Student: Which surface does this nanobody cover on its target, a Sphingomonas PemK/MazF family toxin?

Target: MALTRGDVVLVAEGKPRPVVIIQSDSLPTPDAVLICPLTSFLIDAPIYRPTIGPSATNGLIVTSQLMLDRVTPARRTRIDRAIGRLSDPDMERLALALIVLLDLVG

Starting nanobody: QVQLQESGGGLVQPGGSLRLSCAASGSSSSISLEGWYRQDPGKGRELVALITAEGQQDYAGSVKGRFTISRDNAKNTVYLEMSSLKPEDTAVYYCNAILRRTGLRFSKFWGQGTQVTVSS

In silico complex, binder last:
């Protein structure tokens, strides 16, 4: 299965759960890939937990938040299947959250 | 490129209010995120408030309920309305902008800063 940054995939760690591939396509690592978990338990933190509305394109069925404060590796063998992709505006929000959290670009 | 110019700082009594402005000039149409940071001498800059291009706002806990960030797109200007000011709000306040370039590449710009002093 080809994995691309922005893919919404299910990870099989107990119950399948959706996550977003955030690792650059130009830097493939062999065993694991960096992911951002998604949660339907919403909190008021719009910058580091952007809210993502469900759509046919992203494959989500409920309003969810990107947990960019909980970026973690996932083993490639634990990724079950892609269910969709984030839109370009949602990818922008993801990138901005990382820039703020990590104080990137100066 | 983008240039940021802060204004509106000054001396105010505790409990008072100020409105800071940050005017953007140059190629500002691609601004994705704007914010205010503040800095005491000898310390690092701390985040005060952020506003996204879509108008979503976030605040440091120490200023929640007292400060409001907003944007006037016609003037390319971001505001920080500060109320119930305390002596610990004394700092140089810096405007910040993050511009989206091509793809998911970004540039970050800072203003020169404006002094806010809360003192009786």

Tutor: It covers a helix bearing acidic and hydrophobic residues, a neighboring loop and the C-terminal tail. The structures are modeled, so every binding effect is a prediction rather than a measurement. Numbering runs sequentially along each chain, not by an antibody scheme. Each trial makes swaps in the current lead, initially the starting nanobody.

Student: Is binding preserved in the Q56E+R100K variant?

Tutor: Yes, essentially preserved in the prediction, so the current lead stays. Binder Glu56 gains a salt bridge to target Arg93. Binder Lys100 keeps arginine's bridge to target Glu92 but loses the one to Asp88, and binder Ser32 loses its hydrogen bond. Gains and losses may cancel.

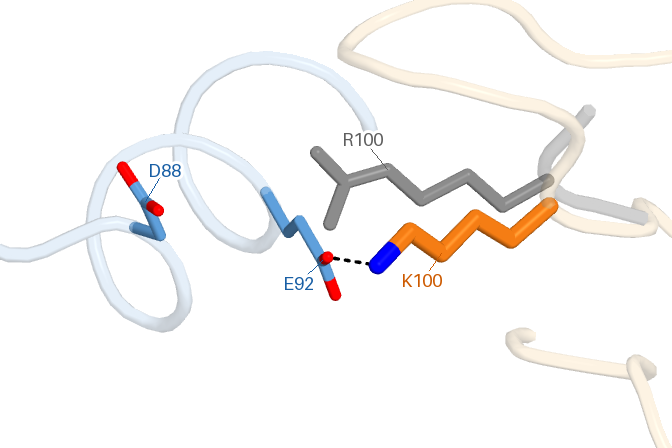
R100K near target Asp88 and Glu92, with the old side chain gray, the new one orange and target residues blue. Dashes in these pictures mark polar contacts in a single prediction; some don't hold up in repeat predictions, and the text doesn't count them.

Student: Is S32G+L104I a poorer binder than the current lead?

Tutor: Yes, it is predicted to be poorer. Glycine lacks the hydroxyl that bonds to target Glu92, and binder Ile104 loses leucine's contact with target Met91. Either swap could be responsible.

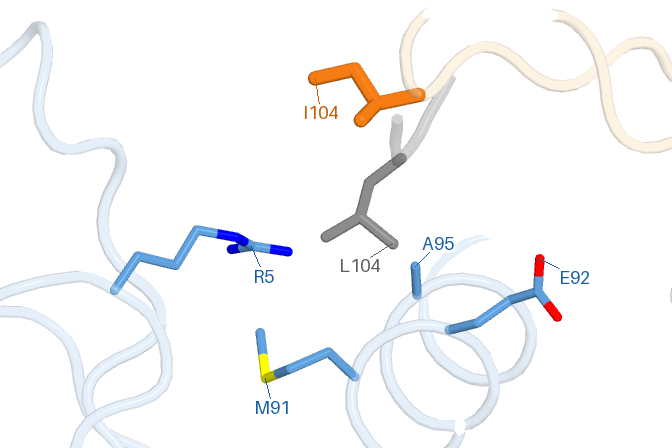
L104I near target Met91, Glu92 and Ala95.

Student: Does L50G+D58S weaken or strengthen the grip?

Tutor: It greatly weakens the predicted grip. Binder Leu50 ordinarily rests against target Ile47 and Val100, and binder Asp58 against target Pro46 and Ile47. Shrinking both probably removes support, but the variant cannot be placed reliably.

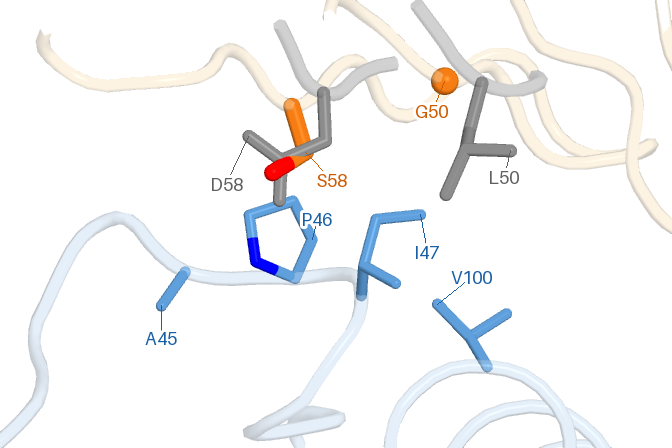
L50G+D58S near target Pro46, Ile47 and Val100.

Student: Does D58M+F106W preserve binding?

Tutor: No, predicted binding is reduced. Binder Met58 loses target Pro46, while the bulkier Trp106 trades target Ala95 for Val105. Other contacts with target Asp88, Met91 and Glu92 vanish, suggesting a disturbed fit along the helix.

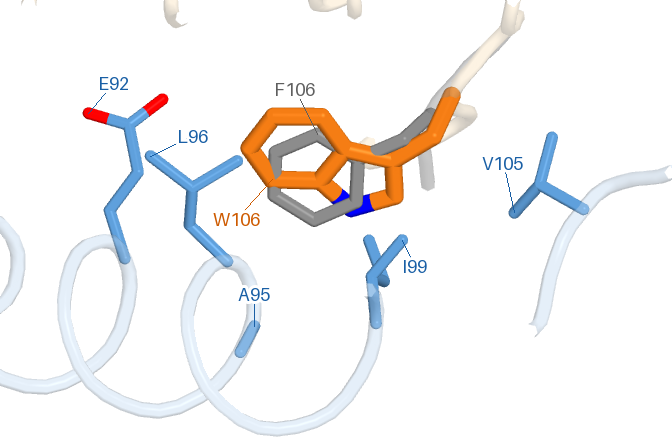
F106W near target Ala95, Leu96, Ile99 and Val105.

Student: Is I98L+F106M a poorer binder?

Tutor: Yes, far poorer in the prediction. In the current lead, binder Ile98 and Phe106 both meet target Leu96. The replacements remain hydrophobic, so shape may matter, but there is no dependable bound model to explain the loss.

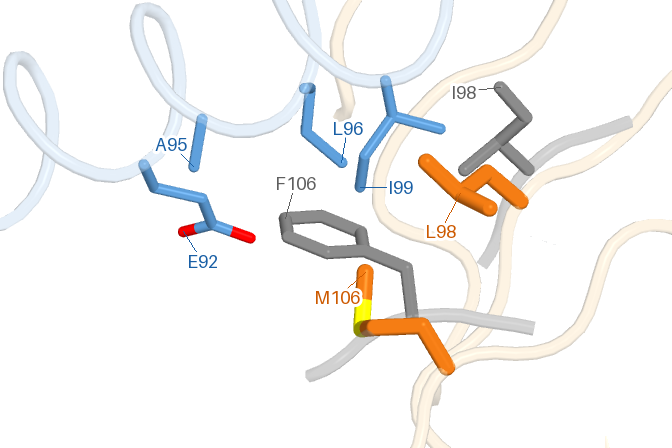
I98L+F106M near target Glu92, Ala95, Leu96 and Ile99.

Student: What does L33N+L50G do to the grip?

Tutor: It is predicted to weaken it sharply. The original leucines cover target Leu96, Ile47 and Val100, which polar asparagine and tiny glycine would presumably shield poorly. How this variant sits is uncertain.

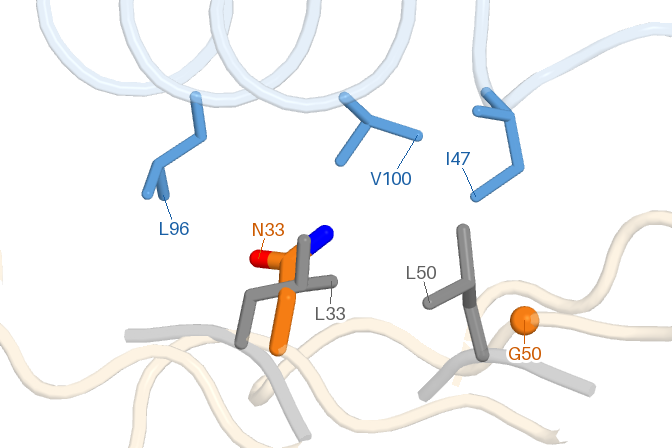
L33N+L50G near target Ile47, Leu96 and Val100.

Student: Is binding preserved with F106H+K108F?

Tutor: Preserved and improved, by prediction, and this becomes the current lead. Binder His106 gives up target Ala95 and Leu96 but hydrogen-bonds to Glu92. Binder Phe108 sacrifices lysine's salt bridge to target Asp103 and backbone bond to target Leu104, and lies against Ile99 and Val105. Each new side chain plausibly suits its surroundings, though neither earns the credit alone.

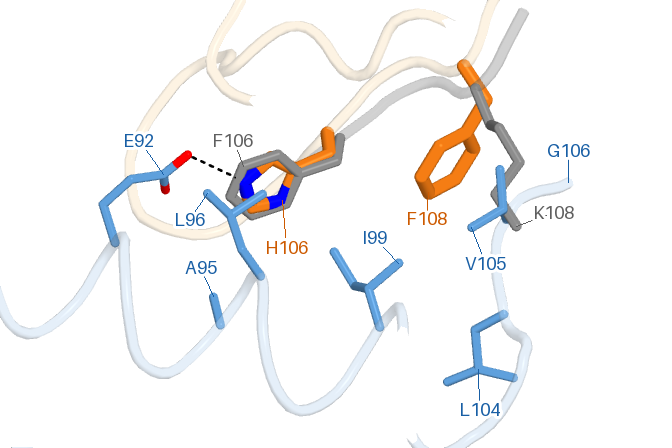
F106H+K108F near target Glu92, Ile99 and Val105.

Student: Is L50F+D58E a poorer binder than this new lead?

Tutor: Yes, it is modeled as poorer. Binder Phe50 keeps target Ile47 and Val100, and binder Glu58 adds target Pro46. Binder Leu104 slips off target Ala95, but the contacts do not clearly explain the decline.

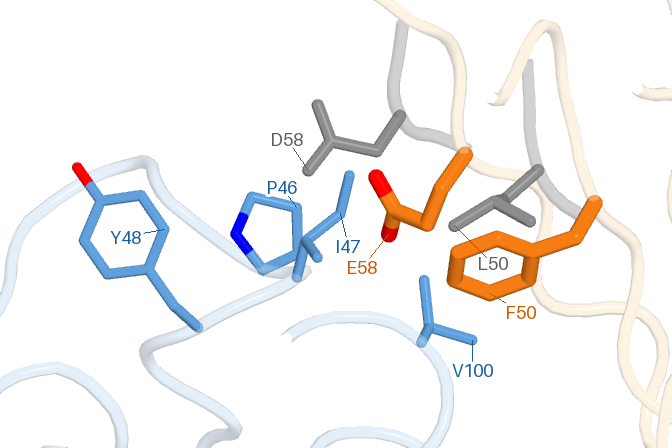
L50F+D58E near target Pro46, Ile47 and Val100.

Student: Does L33G+F108T loosen or tighten the grip?

Tutor: It loosens the predicted grip greatly. Binder Gly33 hardly reaches target Leu96. Binder Thr108 bonds to the backbone of target Val105 but abandons Ile99. That bond apparently cannot repay the lost hydrophobic contact.

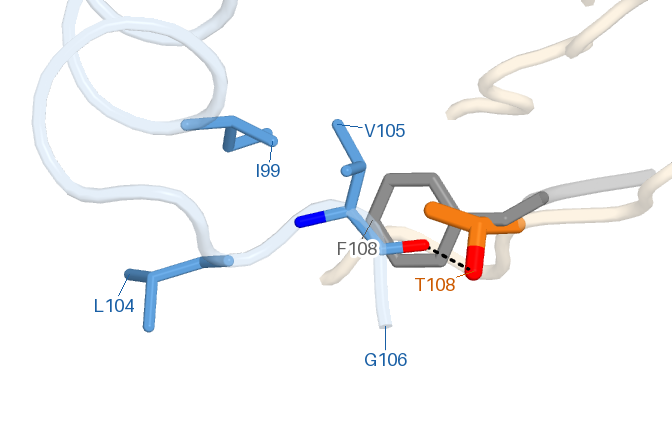
F108T near target Ile99 and Val105.

Student: Does binding hold up with L50F+H106Y?

Tutor: No, computed binding falls. Binder Phe50 keeps leucine's partners, while Tyr106 reaches target Leu96 but loses histidine's hydrogen bond to Glu92. That loss may matter, although both trials containing L50F fare worse, so its bulk is also suspect.

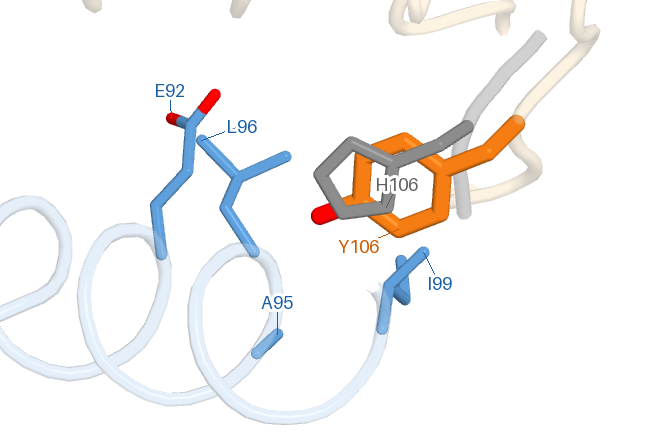
H106Y near target Glu92, Leu96 and Ile99.

Student: Is N96S+R100K a poorer binder?

Tutor: Yes, predicted to be far poorer. Binder Ser96 loses a marginal contact with target Val105, and binder Lys100 bridges neither target Asp88 nor Glu92. Arginine's broad charged group may span both more easily. Still, the earlier R100K variant retains one bridge and breaks even, so context or the accompanying swap matters.

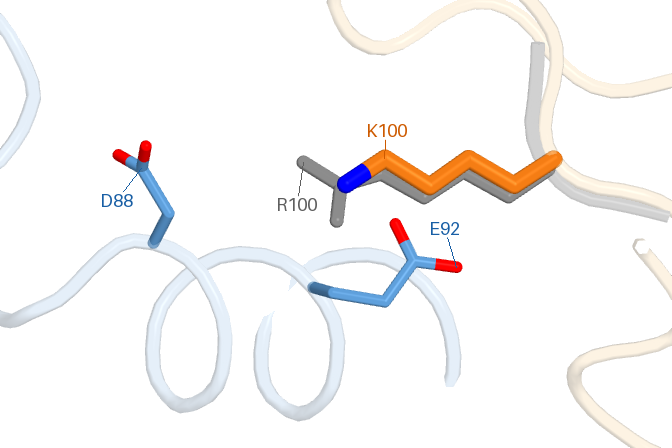
R100K near target Asp88 and Glu92.

Student: Does Q57I+F108K weaken or strengthen the grip?

Tutor: It weakens it in the model. Binder Ile57 loses only a glancing contact with target Pro46. Binder Lys108 regains its polar bonds to the tail but leaves target Ile99, which suggests that hydrophobic coverage is worth more here.

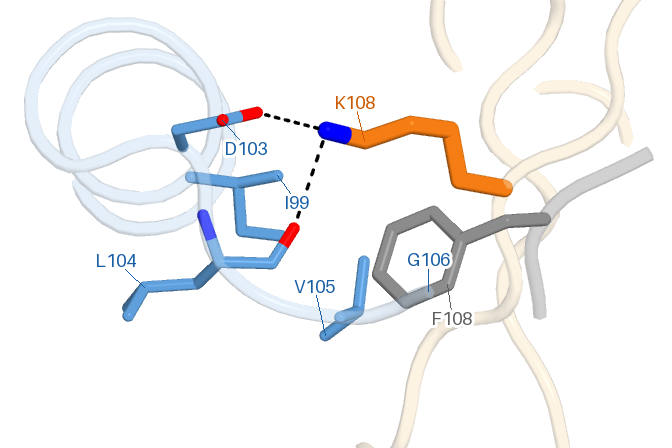
F108K near target Ile99, Asp103 and Val105.

Student: Is binding preserved in T52N+L104F?

Tutor: Preserved and improved, as predicted binding goes, so both swaps join the current lead. Binder Asn52 settles against target Ile47, which threonine only grazes. Binder Phe104 keeps target Met91 and exchanges Arg5 and Ala95 for Asp88 and Glu92. Binder Glu54 also gains a salt bridge to target Arg93. A closer fit at either site could explain the gain.

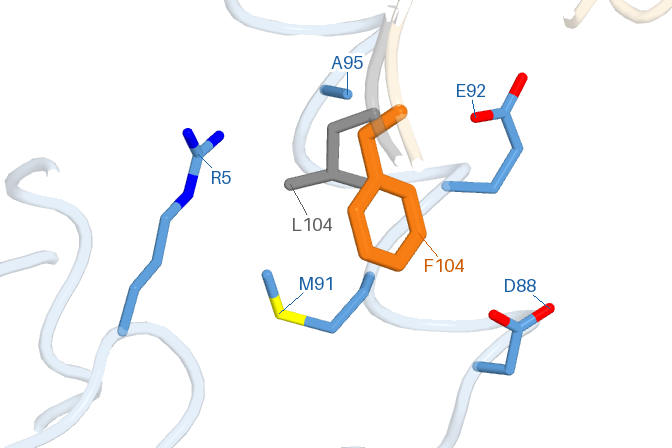
L104F near target Asp88, Met91 and Glu92.

Student: Is S32A+Q56E poorer than the current lead?

Tutor: Yes, it is expected to bind less well. Binder Ala32 still meets target Leu96 but cannot hydrogen-bond to Glu92. Binder Glu56 stays on target Pro46 without forming a salt bridge this time, and existing bridges to target Arg93 and Asp88 disappear. These polar losses are the likely cost.

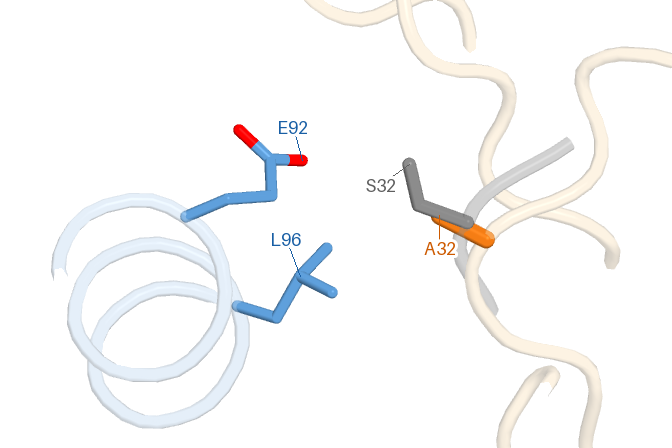
S32A near target Glu92 and Leu96.

Student: Does N52D+D58L weaken or strengthen the grip?

Tutor: Neither, the predicted grip is essentially unchanged, and the current lead stays. Binder Asp52 keeps target Ile47. Binder Leu58 loses aspartate's backbone hydrogen bonds to target Ile47 and Tyr48 but still touches both, so hydrophobic contact may compensate.

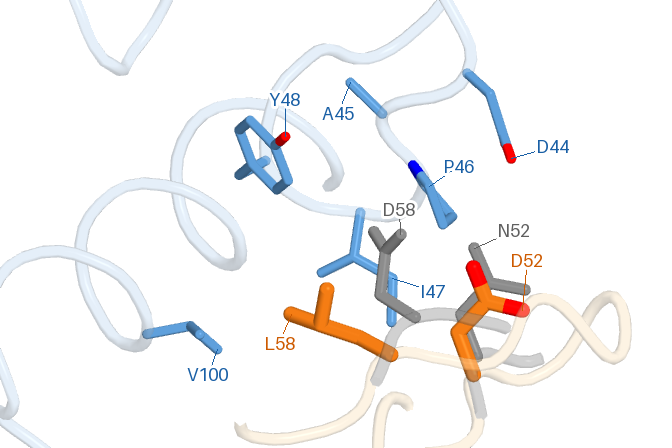
N52D+D58L near target Pro46, Ile47 and Tyr48.

Student: Is binding preserved with D58E+R100Y?

Tutor: No, predicted binding drops steeply. Uncharged binder Tyr100 forfeits the salt bridges to target Asp88 and Glu92, while the longer binder Glu58 loses target Pro46 and the backbone bond to Tyr48. Both swaps may contribute.

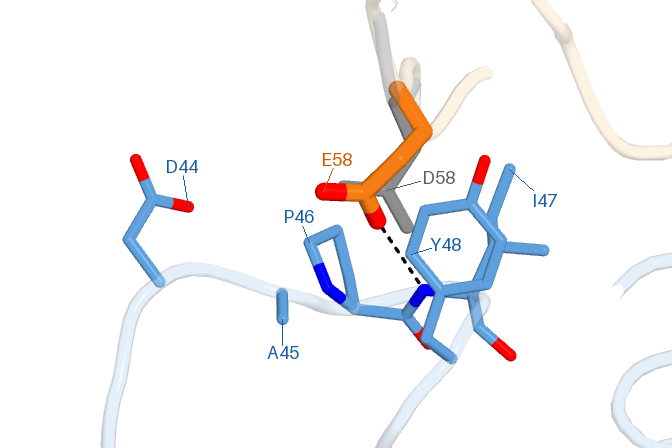
D58E near target Pro46, Ile47 and Tyr48.

Student: Which design comes out best overall?

Tutor: The one carrying T52N+L104F+F106H+K108F. It is predicted to bind far better than the start, with moderate confidence in its modeled interface.

Final nanobody: QVQLQESGGGLVQPGGSLRLSCAASGSSSSISLEGWYRQDPGKGRELVALINAEGQQDYAGSVKGRFTISRDNAKNTVYLEMSSLKPEDTAVYYCNAILRRTGFRHSFFWGQGTQVTVSS

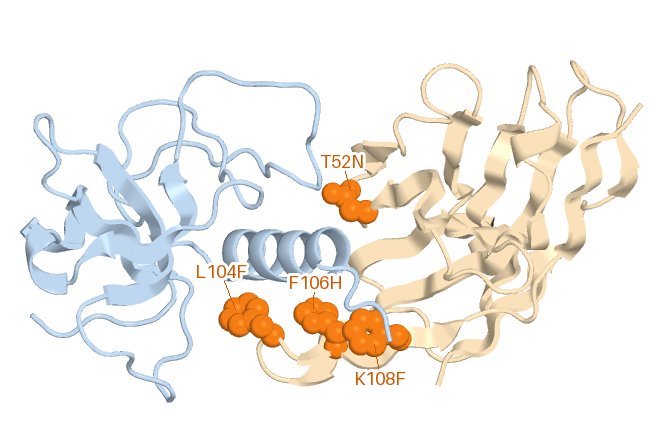
The final complex, with the target pale blue, the binder pale orange and side chains that differ from the start as orange spheres.

Student: What does this target want from a binder?

Tutor: At the helix's acidic end, target Asp88 and Glu92, the predictions favor binder Arg100 for salt bridges, with Ser32 and His106 hydrogen-bonding to the glutamate. They favor aromatic rings at binder 104, over target Met91, and binder 108, over target Ile99 and Val105. Binder Leu33, Leu50 and Ile98 supply aliphatic cover for target Ile47, Leu96 and Val100. Binder Asn52 and Asp58 hold the target loop, where an aspartate and leucine pair does about as well.

Since the swaps come in pairs, these individual preferences are inferences. The predictions argue against glycine at binder 32, 33 or 50, extra bulk at 50, tryptophan or tyrosine at 106, glutamate at 58, and trading the ring at 108 for a polar side chain.